# Substitutions in a nanobody against the MTH538 TIR-like domain

Target, an MTH538 TIR-like domain from the Bacteroidota/Chlorobiota group: MANRKNVFLSHHSVDEHQIGKLKALLGRKGYEIRNSSIDSTKPNNATSPDYIKSILRPLINWAGTFVCIIGKDTATREWVNWEIKQAHLQGKHIVGVFAHGASDADVPENLNKYGHSLVKWTGDNLINAIEGDTKWCNDDGTSRPNFSGILRSTC

Starting nanobody: QVQLVESGGGLVQAGGSLRLSCAASGSTSGIDLMGWYRQAPGKQRDFLAVILREGYTNYADSVKGRFTISRDNAKNTAYLQMNSLKVEDTAVYYCAAFFVNGGLRAYWGQGTQVTVSS

The two are predicted to dock like this:
């Protein structure tokens, strides 16, 4: 069974420095982190979506928590939506966090549909969300309307 | 650098079984996944199975129930147990090792021939 301390980070348009700081914070708190950056605008040896998906499925399955780092890059929106849907189908705890510069308009459709938590980028917000908090927030930290069947709390 | 050496290929009758091994050497610390792929003449390389260090697996639908991937982390070795082999399983079988943090990086073995006769 997946360990709740195992975290998969989905990041497709977020600065490597920001990701490094996040991984360091989570590592100090005892989390195991795996992350994947898939850039659909760059050539790679694996051109088939099915090839990449075959690798991502067991990585997501290993995780107890799926974290979506929300950034501004719309070119990767379809990939991130697939990852969120896969995490949902596998019964994972799904957390969204706004990267610096991201806004409400950047939130992936499947995060709205399947996400358990959506918070501003702070260490406390992220840790609390991973530990089971269900706060559903706009990019400015105010409460975000909940149109899903998922229980979500106010900010 | 990682080197991968496949073994266990050969000639087998339809309905038979074969076990492939893939030993990884070199800078093997941090290998996330090991996997098996195959390529028949004139065809593209097909995904068969992958296994994460912690034992999570994914299989192609075409081999579910017949093929089983496993790994021994202490030996940096992956195995593919192939049962109920069919003539259409004839191909060169390739081992792969994957590092996923910081971007997907793959290392490939040179391949081992599996031939299934009727």
């Amino acid at each position: 069974m997946a360990n709740r301390k195992n975290v998969f980070l989905s990041h497709h348009s977020v600065d490597e420095h920001q990701i490094g700081k996040l991984k360091a914070l989570l590592g100090r708190k005892g989390y195991e982190i795996r992350n994947s950056s898939i850039d659909s605008t760059k050539p790679n040896n694996a051109t088939s979506p099915d090839y990449i998906k075959s690798i991502l499925r067991p990585l997501i399955n290993w995780a107890g928590t799926f974290v979506c780092i929300i950034g501004k890059d719309t070119a990767t929106r379809e990939w991130v939506n697939w990852e969120i849907k896969q995490a949902h189908l596998q019964g994972k705890h799904i957390v969204g966090v706004f990267a610096h510069g991201a806004s409400d308009a950047d939130v992936p459709e499947n995060l709205n549909k399947y996400g358990h938590s959506l918070v501003k980028w702070t260490g406390d917000n992220l840790i609390n969300a991973i530990e089971g908090d269900t706060k559903w927030c706009n990019d400015d930290g105010t409460s975000r309307p909940n149109f899903s069947g998922i229980l979500r709390s106010t900010c | 650098q990682v080197q991968l050496v496949e073994s266990g290929g050969g000639l087998v009758q339809a309905g038979g079984s074969l076990r492939l091994s893939c030993a990884a050497s070199g800078s093997t610390s941090g290998i996330d996944l090991m996997g098996w792929y195959r390529q028949a003449p004139g065809k593209q390389r097909d995904f068969l199975a992958v296994i994460l260090r912690e034992g999570y697996t994914n299989y192609a639908d075409s081999v579910k129930g017949r093929f089983t991937i496993s790994r021994d982390n202490a030996k940096n070795t992956a195995y593919l147990q192939m049962n109920s082999l069919k003539v259409e399983d004839t191909a060169v079988y390739y081992c792969a090792a994957f590092f996923v943090n910081g971007g997907l990086r793959a290392y490939w073995g040179q391949g081992t021939q599996v031939t299934v006769s009727s």

The site combines a helical face of the target, from Tyr51 to Trp62, with a strand running from Arg34 to Ser37. Numbering is sequential along each chain and follows no antibody scheme. Every structure and binding outcome here is computed, with no experiment behind it.

## Y56L/N58D

In CDR2, Tyr56 rests against target Pro58, Asn61 and Trp62. Binder Asn58 touches target Arg57 and Pro58 and hydrogen-bonds to the Ser54 backbone.

Carrying Y56L/N58D, the binder forms a stronger predicted interaction than the starting design, and this becomes the working design. Leu56 keeps the tyrosine's partners, while Asp58 trades the backbone bond for a salt bridge to Arg57. Charge pairing plausibly helps, though both substitutions arrive together.

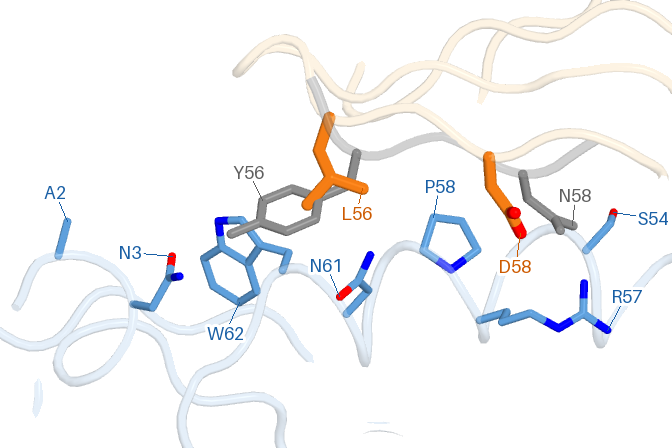
Y56L/N58D near target Arg57, Pro58, Asn61 and Trp62, with old side chains gray, new ones orange and target residues blue. In every panel, a dashed line is a polar contact in that particular model; the description keeps to bonds found in a majority of the models.

## V50E/L56F

CDR2 residues Val50 and Leu56 both contact target Pro58, and Leu56 also reaches Asn61 and Trp62.

V50E/L56F is predicted to reduce affinity sharply and is dropped. No reliable pose emerges. Burying a carboxylate against proline could be costly, but the phenylalanine may contribute too.

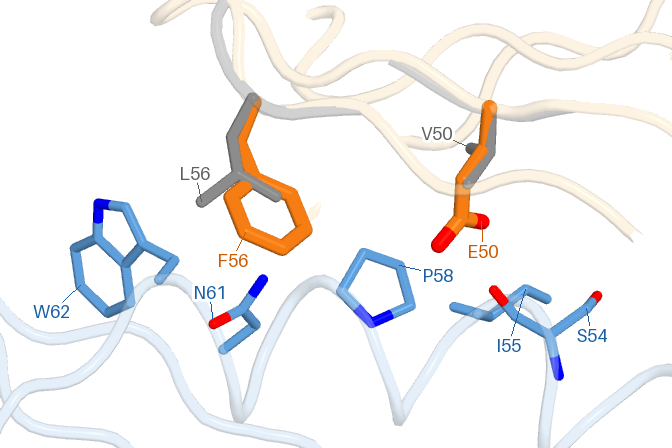
V50E/L56F overlaid on the earlier design's pose, by target Ile55, Pro58 and Trp62.

## L33Y/L52I

Leu33 in CDR1 touches target Pro58 and Leu59; Leu52 in CDR2 touches Pro58 and Trp62.

Next to the working design, this candidate is expected to bind far worse, so it is discarded. It cannot be placed confidently. A larger ring or a shifted branch point may spoil the hydrophobic fit.

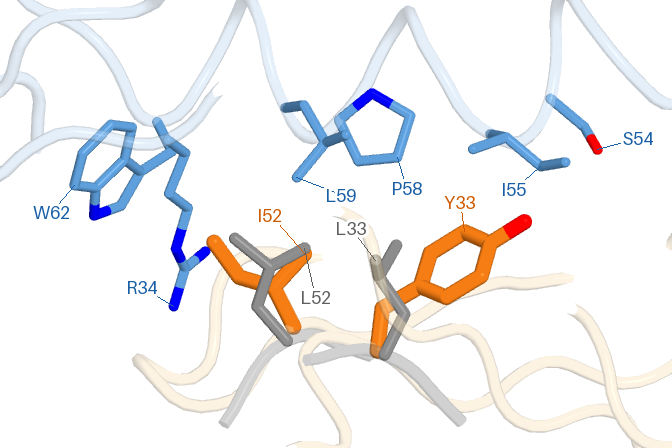
L33Y/L52I around target Pro58, Leu59 and Trp62.

## F98G/L104M

In CDR3, Phe98 lies against target Tyr51 and Ile55, and Leu104 also meets Ile55.

The pair likely gives a much poorer binder and is not kept. Met104 reaches target Ser36, Ile55 and Leu56, but Gly98 makes no lasting contact. The missing ring probably leaves a gap that methionine cannot make up for.

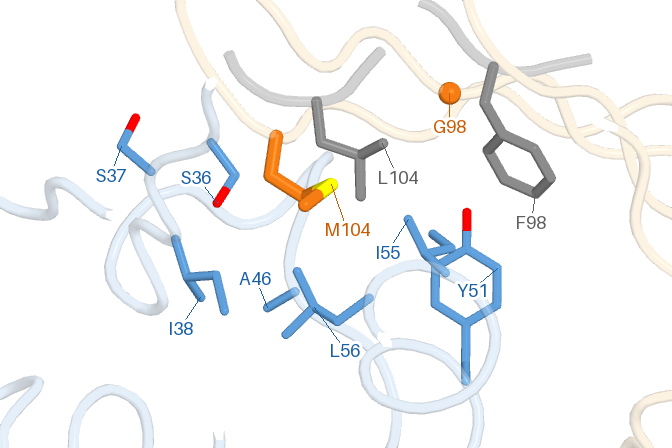
F98G/L104M with target Ser36, Tyr51, Ile55 and Leu56.

## E54R/F98H

Glu54 in CDR2 forms a salt bridge with target Arg34, while Phe98 covers target Tyr51 and Ile55.

Predicted binding moves downward, and the working design stands. Arg54 pairs with target Glu32 instead, and His98 keeps the ring's contacts while hydrogen-bonding to Tyr51. Removing an acidic partner from Arg34, already near binder Arg53, is a plausible cost.

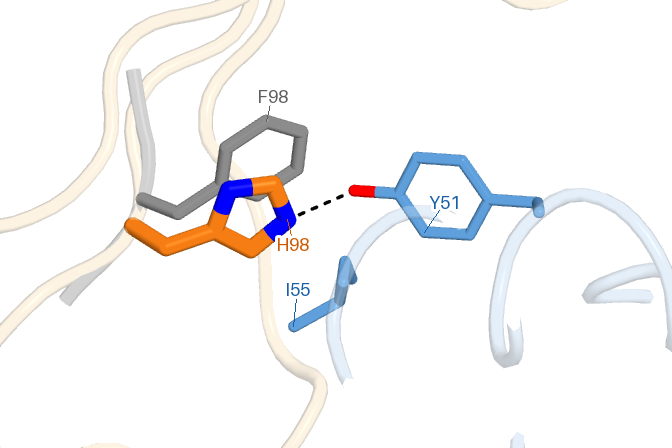
F98H beside target Tyr51 and Ile55.

## F98H

This candidate changes only Phe98, the ring against target Tyr51 and Ile55.

Introducing F98H should raise binding, according to the model, and it joins the working design. Imidazole preserves the packing and adds a hydrogen bond to Tyr51, likely suiting a partner that is both aromatic and polar. That points to E54R as the previous candidate's liability.

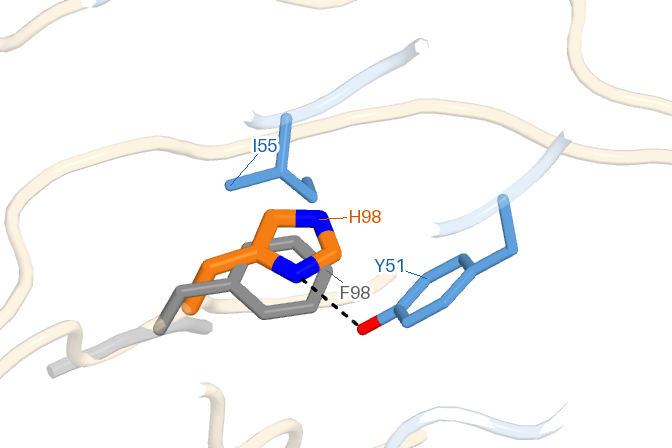
F98H alone, with target Tyr51 and Ile55.

## R105W

Arg105 in CDR3 has no persistent contact with the target.

With R105W, the modelled interaction roughly matches that of the working design, which stays unchanged. Trp105 reaches target Asn44, while binder Leu33 loses touch with Pro58. The new contact may be too peripheral to matter.

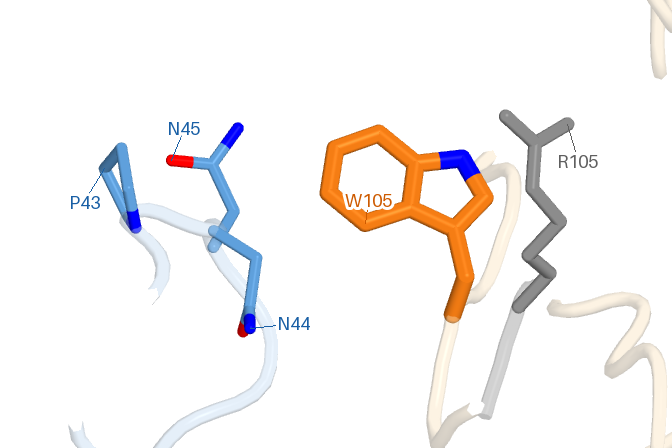
R105W near target Pro43, Asn44 and Asn45.

## L33I

Binder Leu33 sits against target Ile55, Pro58 and Leu59.

L33I is predicted to preserve affinity and is not adopted. Isoleucine retains Ile55 and Leu59 but lets go of Pro58, suggesting that either similarly sized aliphatic side chain serves this patch.

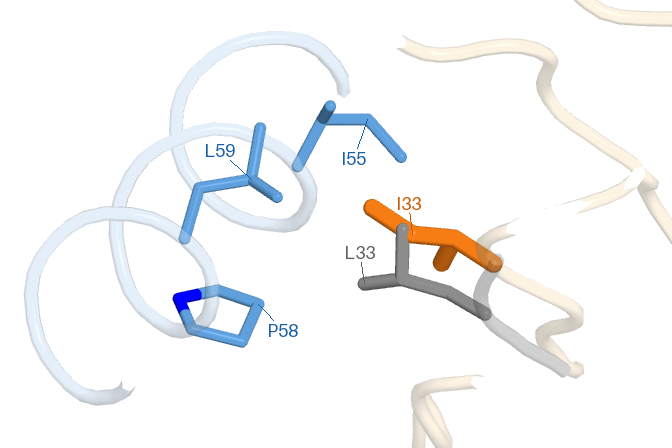
L33I facing target Ile55, Pro58 and Leu59.

## L52N/D58Y/L104D

Binder Leu52 contacts target Pro58 and Trp62, and Asp58 pairs with target Arg57. Binder Leu104 now only grazes its neighbours, including Ser36 and Ile55.

This candidate is expected to bind far worse than the working design and is set aside. It has no dependable pose. Two leucines turn polar and a salt-bridging acid disappears, so there are several possible causes.

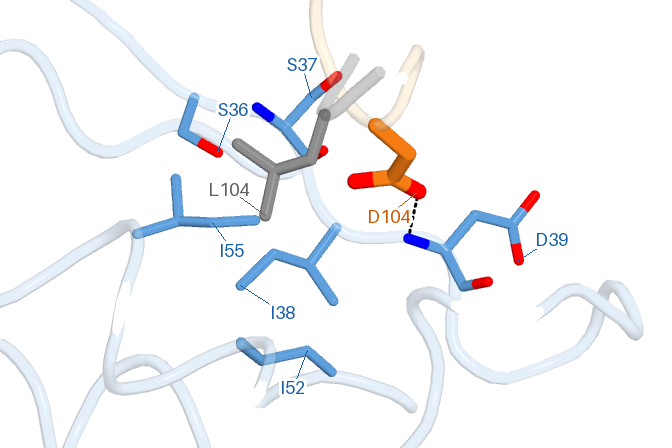
L104D among target Ser36, Ser37, Asp39, Ile52 and Ile55.

## D58N

Binder Asp58, the salt-bridge partner of target Arg57, returns to its starting identity.

The result is likely a far poorer binder, so Asp58 stays. Asn58 merely touches target Pro58. Since the amide is nearly the same shape as the acid, this is good evidence that the charge matters.

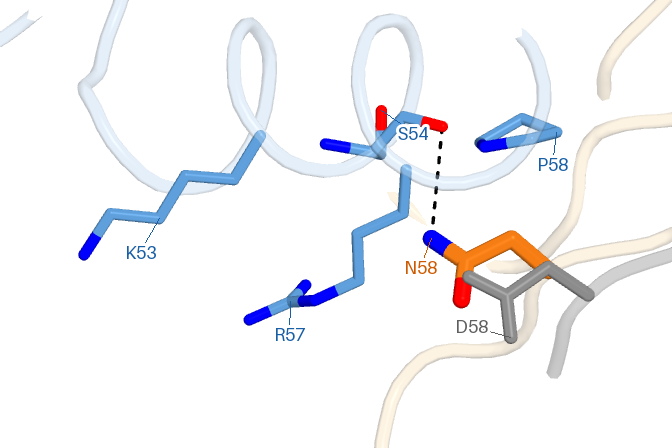
D58N beside target Ser54, Arg57 and Pro58.

## L56W

Binder Leu56 nestles against target Pro58, Asn61 and Trp62.

Computed binding falls steeply, and leucine is retained. Trp56 touches Arg57, Pro58 and Asn61, hydrogen-bonding to the last, but loses Trp62. The indole may be too bulky to sit where leucine and tyrosine do.

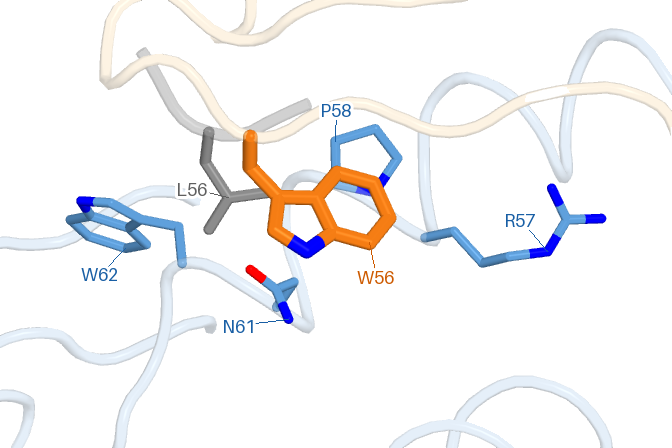
L56W with target Arg57, Pro58, Asn61 and Trp62.

## G103R/L104I/A106S

These CDR3 residues only brush the target: Gly103 at Ser37, Leu104 around Ser36 and Ile55, and Ala106 at Asn45 and Tyr51.

Together the substitutions are predicted to raise binding, and all enter the working design. Ile104 settles against Ile55, and Ser106 hydrogen-bonds to Tyr51 as His98 gives up that bond. Arg103 hardly engages the target.

Nearby, binder Asn101 gains a hydrogen bond to target Lys23, and Gly102 forms backbone-to-backbone bonds with target Asn35 and Ser37. The loop seems better seated along the strand, though no single substitution can take credit.

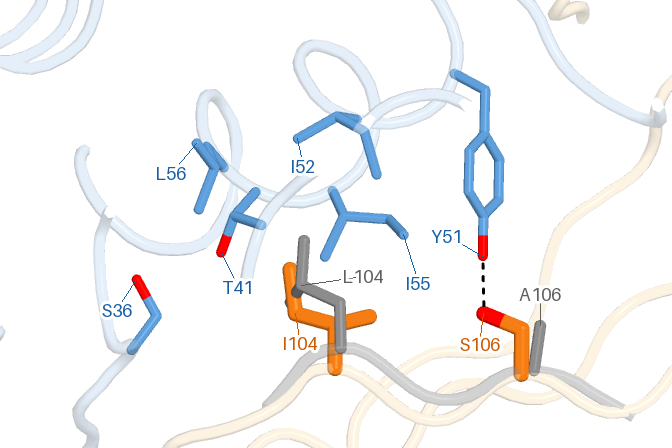
L104I/A106S near target Ser36, Tyr51, Ile52 and Ile55.

## L56Y/H98M

Binder Leu56 meets target Pro58, Asn61 and Trp62, while His98 leans on target Tyr51 and Ile55.

Carrying both substitutions, the binder about matches the working design in predicted strength and does not replace it. Tyr56 keeps Asn61 and Trp62, and Met98 keeps histidine's packing partners. With Ser106 now bonding to Tyr51, filling the space may be enough at position 98.

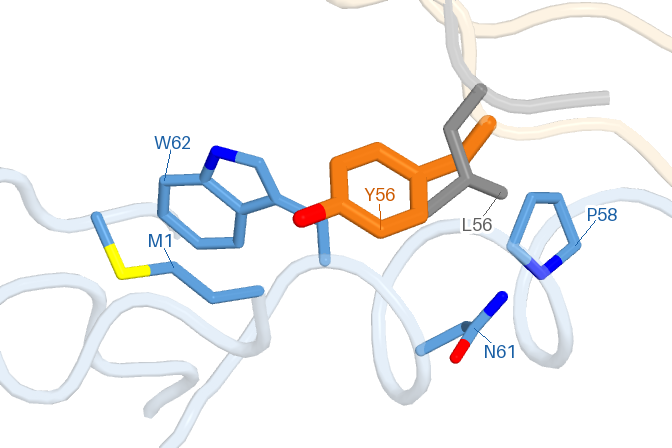
L56Y beside target Pro58, Asn61 and Trp62.

## D32L/D58L/H98Q

Asp32 in CDR1 pairs with target Arg34, Asp58 pairs with target Arg57, and His98 contacts target Tyr51 and Ile55.

This combination is predicted to cut affinity severely and is rejected. No trustworthy pose is found. Stripping acidic partners from both arginines is a likely cause; the effect of Gln98 cannot be separated.

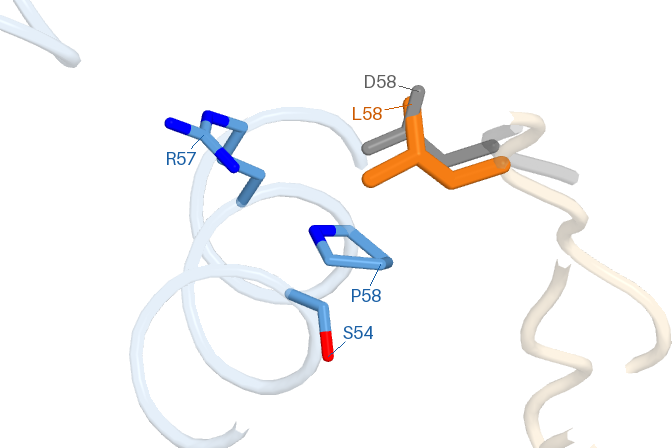
D58L near target Ser54, Arg57 and Pro58.

## L33W/H98W

Binder Leu33 and His98 share target Ile55. Leu33 also touches Pro58 and Leu59, and His98 touches Tyr51.

Next to the working design, this candidate binds far worse in the model and goes no further. Its placement is uncertain, but two indoles could well overcrowd the helical face.

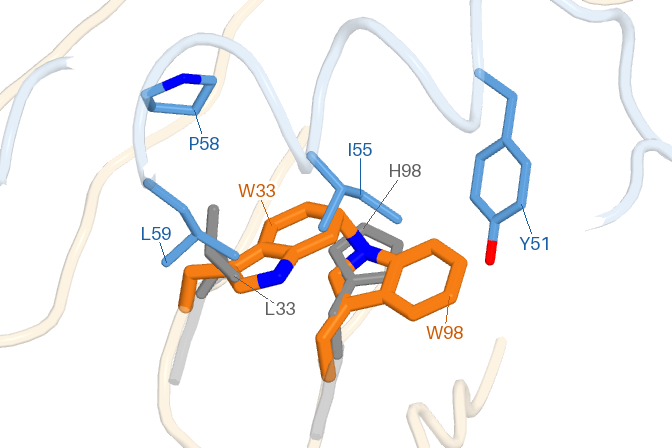
L33W/H98W overlaid on the earlier design's pose, with target Tyr51, Ile55, Pro58 and Leu59.

## D58S/G102D

Binder Asp58 holds target Arg57, while Gly102 bonds through its backbone to target Asn35 and Ser37.

The pair likely makes a poorer binder and is left behind. Ser58 touches Pro58 without a salt bridge. Asp102 keeps the backbone bonds and adds a hydrogen bond to Asn35, but sits close to target Glu16. Both the lost ion pair and this like-charge approach could hurt.

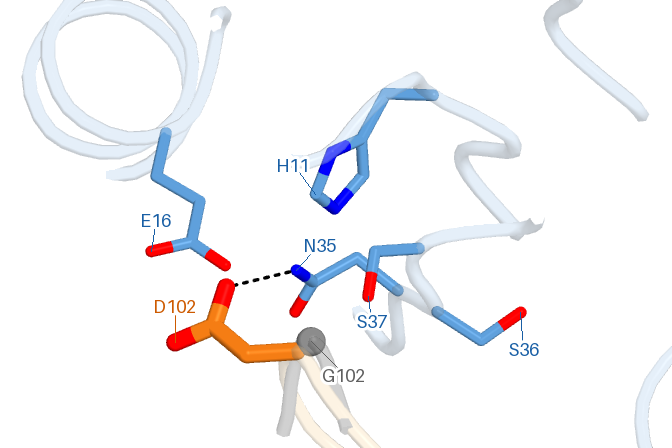
G102D among target Glu16, Asn35, Ser36 and Ser37.

## L56M/D58L/N101S

Binder Leu56 contacts target Pro58, Asn61 and Trp62, Asp58 pairs with target Arg57, and Asn101 hydrogen-bonds to target Lys23.

Predicted binding drops a long way, so the working design remains. Met56 loses Pro58, Leu58 touches Arg57 and Pro58 without any charge pairing, and Ser101 scarcely reaches Lys23. The missing acid fits the D58N result, though the other substitutions may add to the loss.

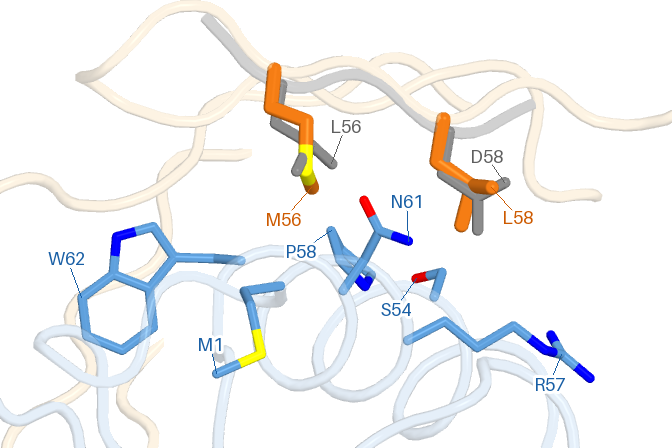
L56M/D58L near target Arg57, Pro58, Asn61 and Trp62.

## The final design

The best design overall carries Y56L/N58D/F98H/G103R/L104I/A106S. It is predicted to bind far better than the starting nanobody, with a confidently modelled interface.

Final sequence: QVQLVESGGGLVQAGGSLRLSCAASGSTSGIDLMGWYRQAPGKQRDFLAVILREGLTDYADSVKGRFTISRDNAKNTAYLQMNSLKVEDTAVYYCAAHFVNGRIRSYWGQGTQVTVSS

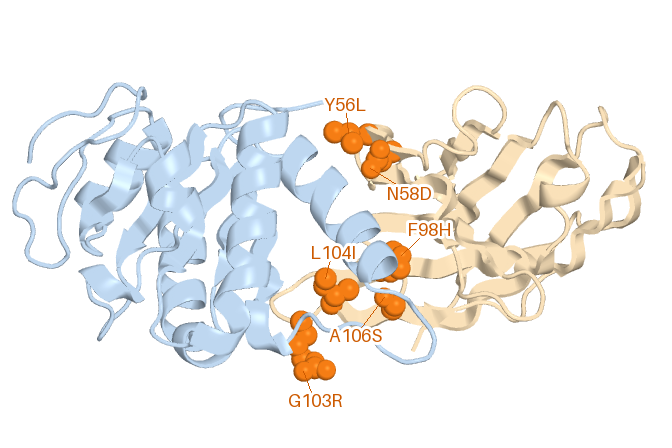
The whole final complex, with the target pale blue, the binder pale orange and side chains that differ from the start as orange spheres.

## What this target wants

The predictions favor acids opposite the target's arginines. Binder Asp58 facing Arg57 has the clearest support, since even asparagine is much worse. Asp32 and Glu54 both pair with target Arg34, although neither was changed alone.

On the helical face, they favor moderately sized hydrophobic side chains: leucine or isoleucine at binder position 33, Val50 and Leu52 by target Pro58, and leucine at 56, where tyrosine also appears tolerated. Against target Tyr51 and Ile55, position 98 does well with histidine, and methionine seems acceptable alongside Ser106.

In CDR3, the favored arrangement has Asn101 reaching target Lys23, Gly102 bonding along the strand, Ile104 on Ile55 and Ser106 bonding to Tyr51. Position 105 looks permissive.

Avoid neutralizing Asp58, reversing the charge at 54 or putting tryptophan at 56. Evidence from combined substitutions also argues against large rings at 33, glycine or tryptophan at 98, polar groups at 50 or 52, and an acid at 102 near target Glu16.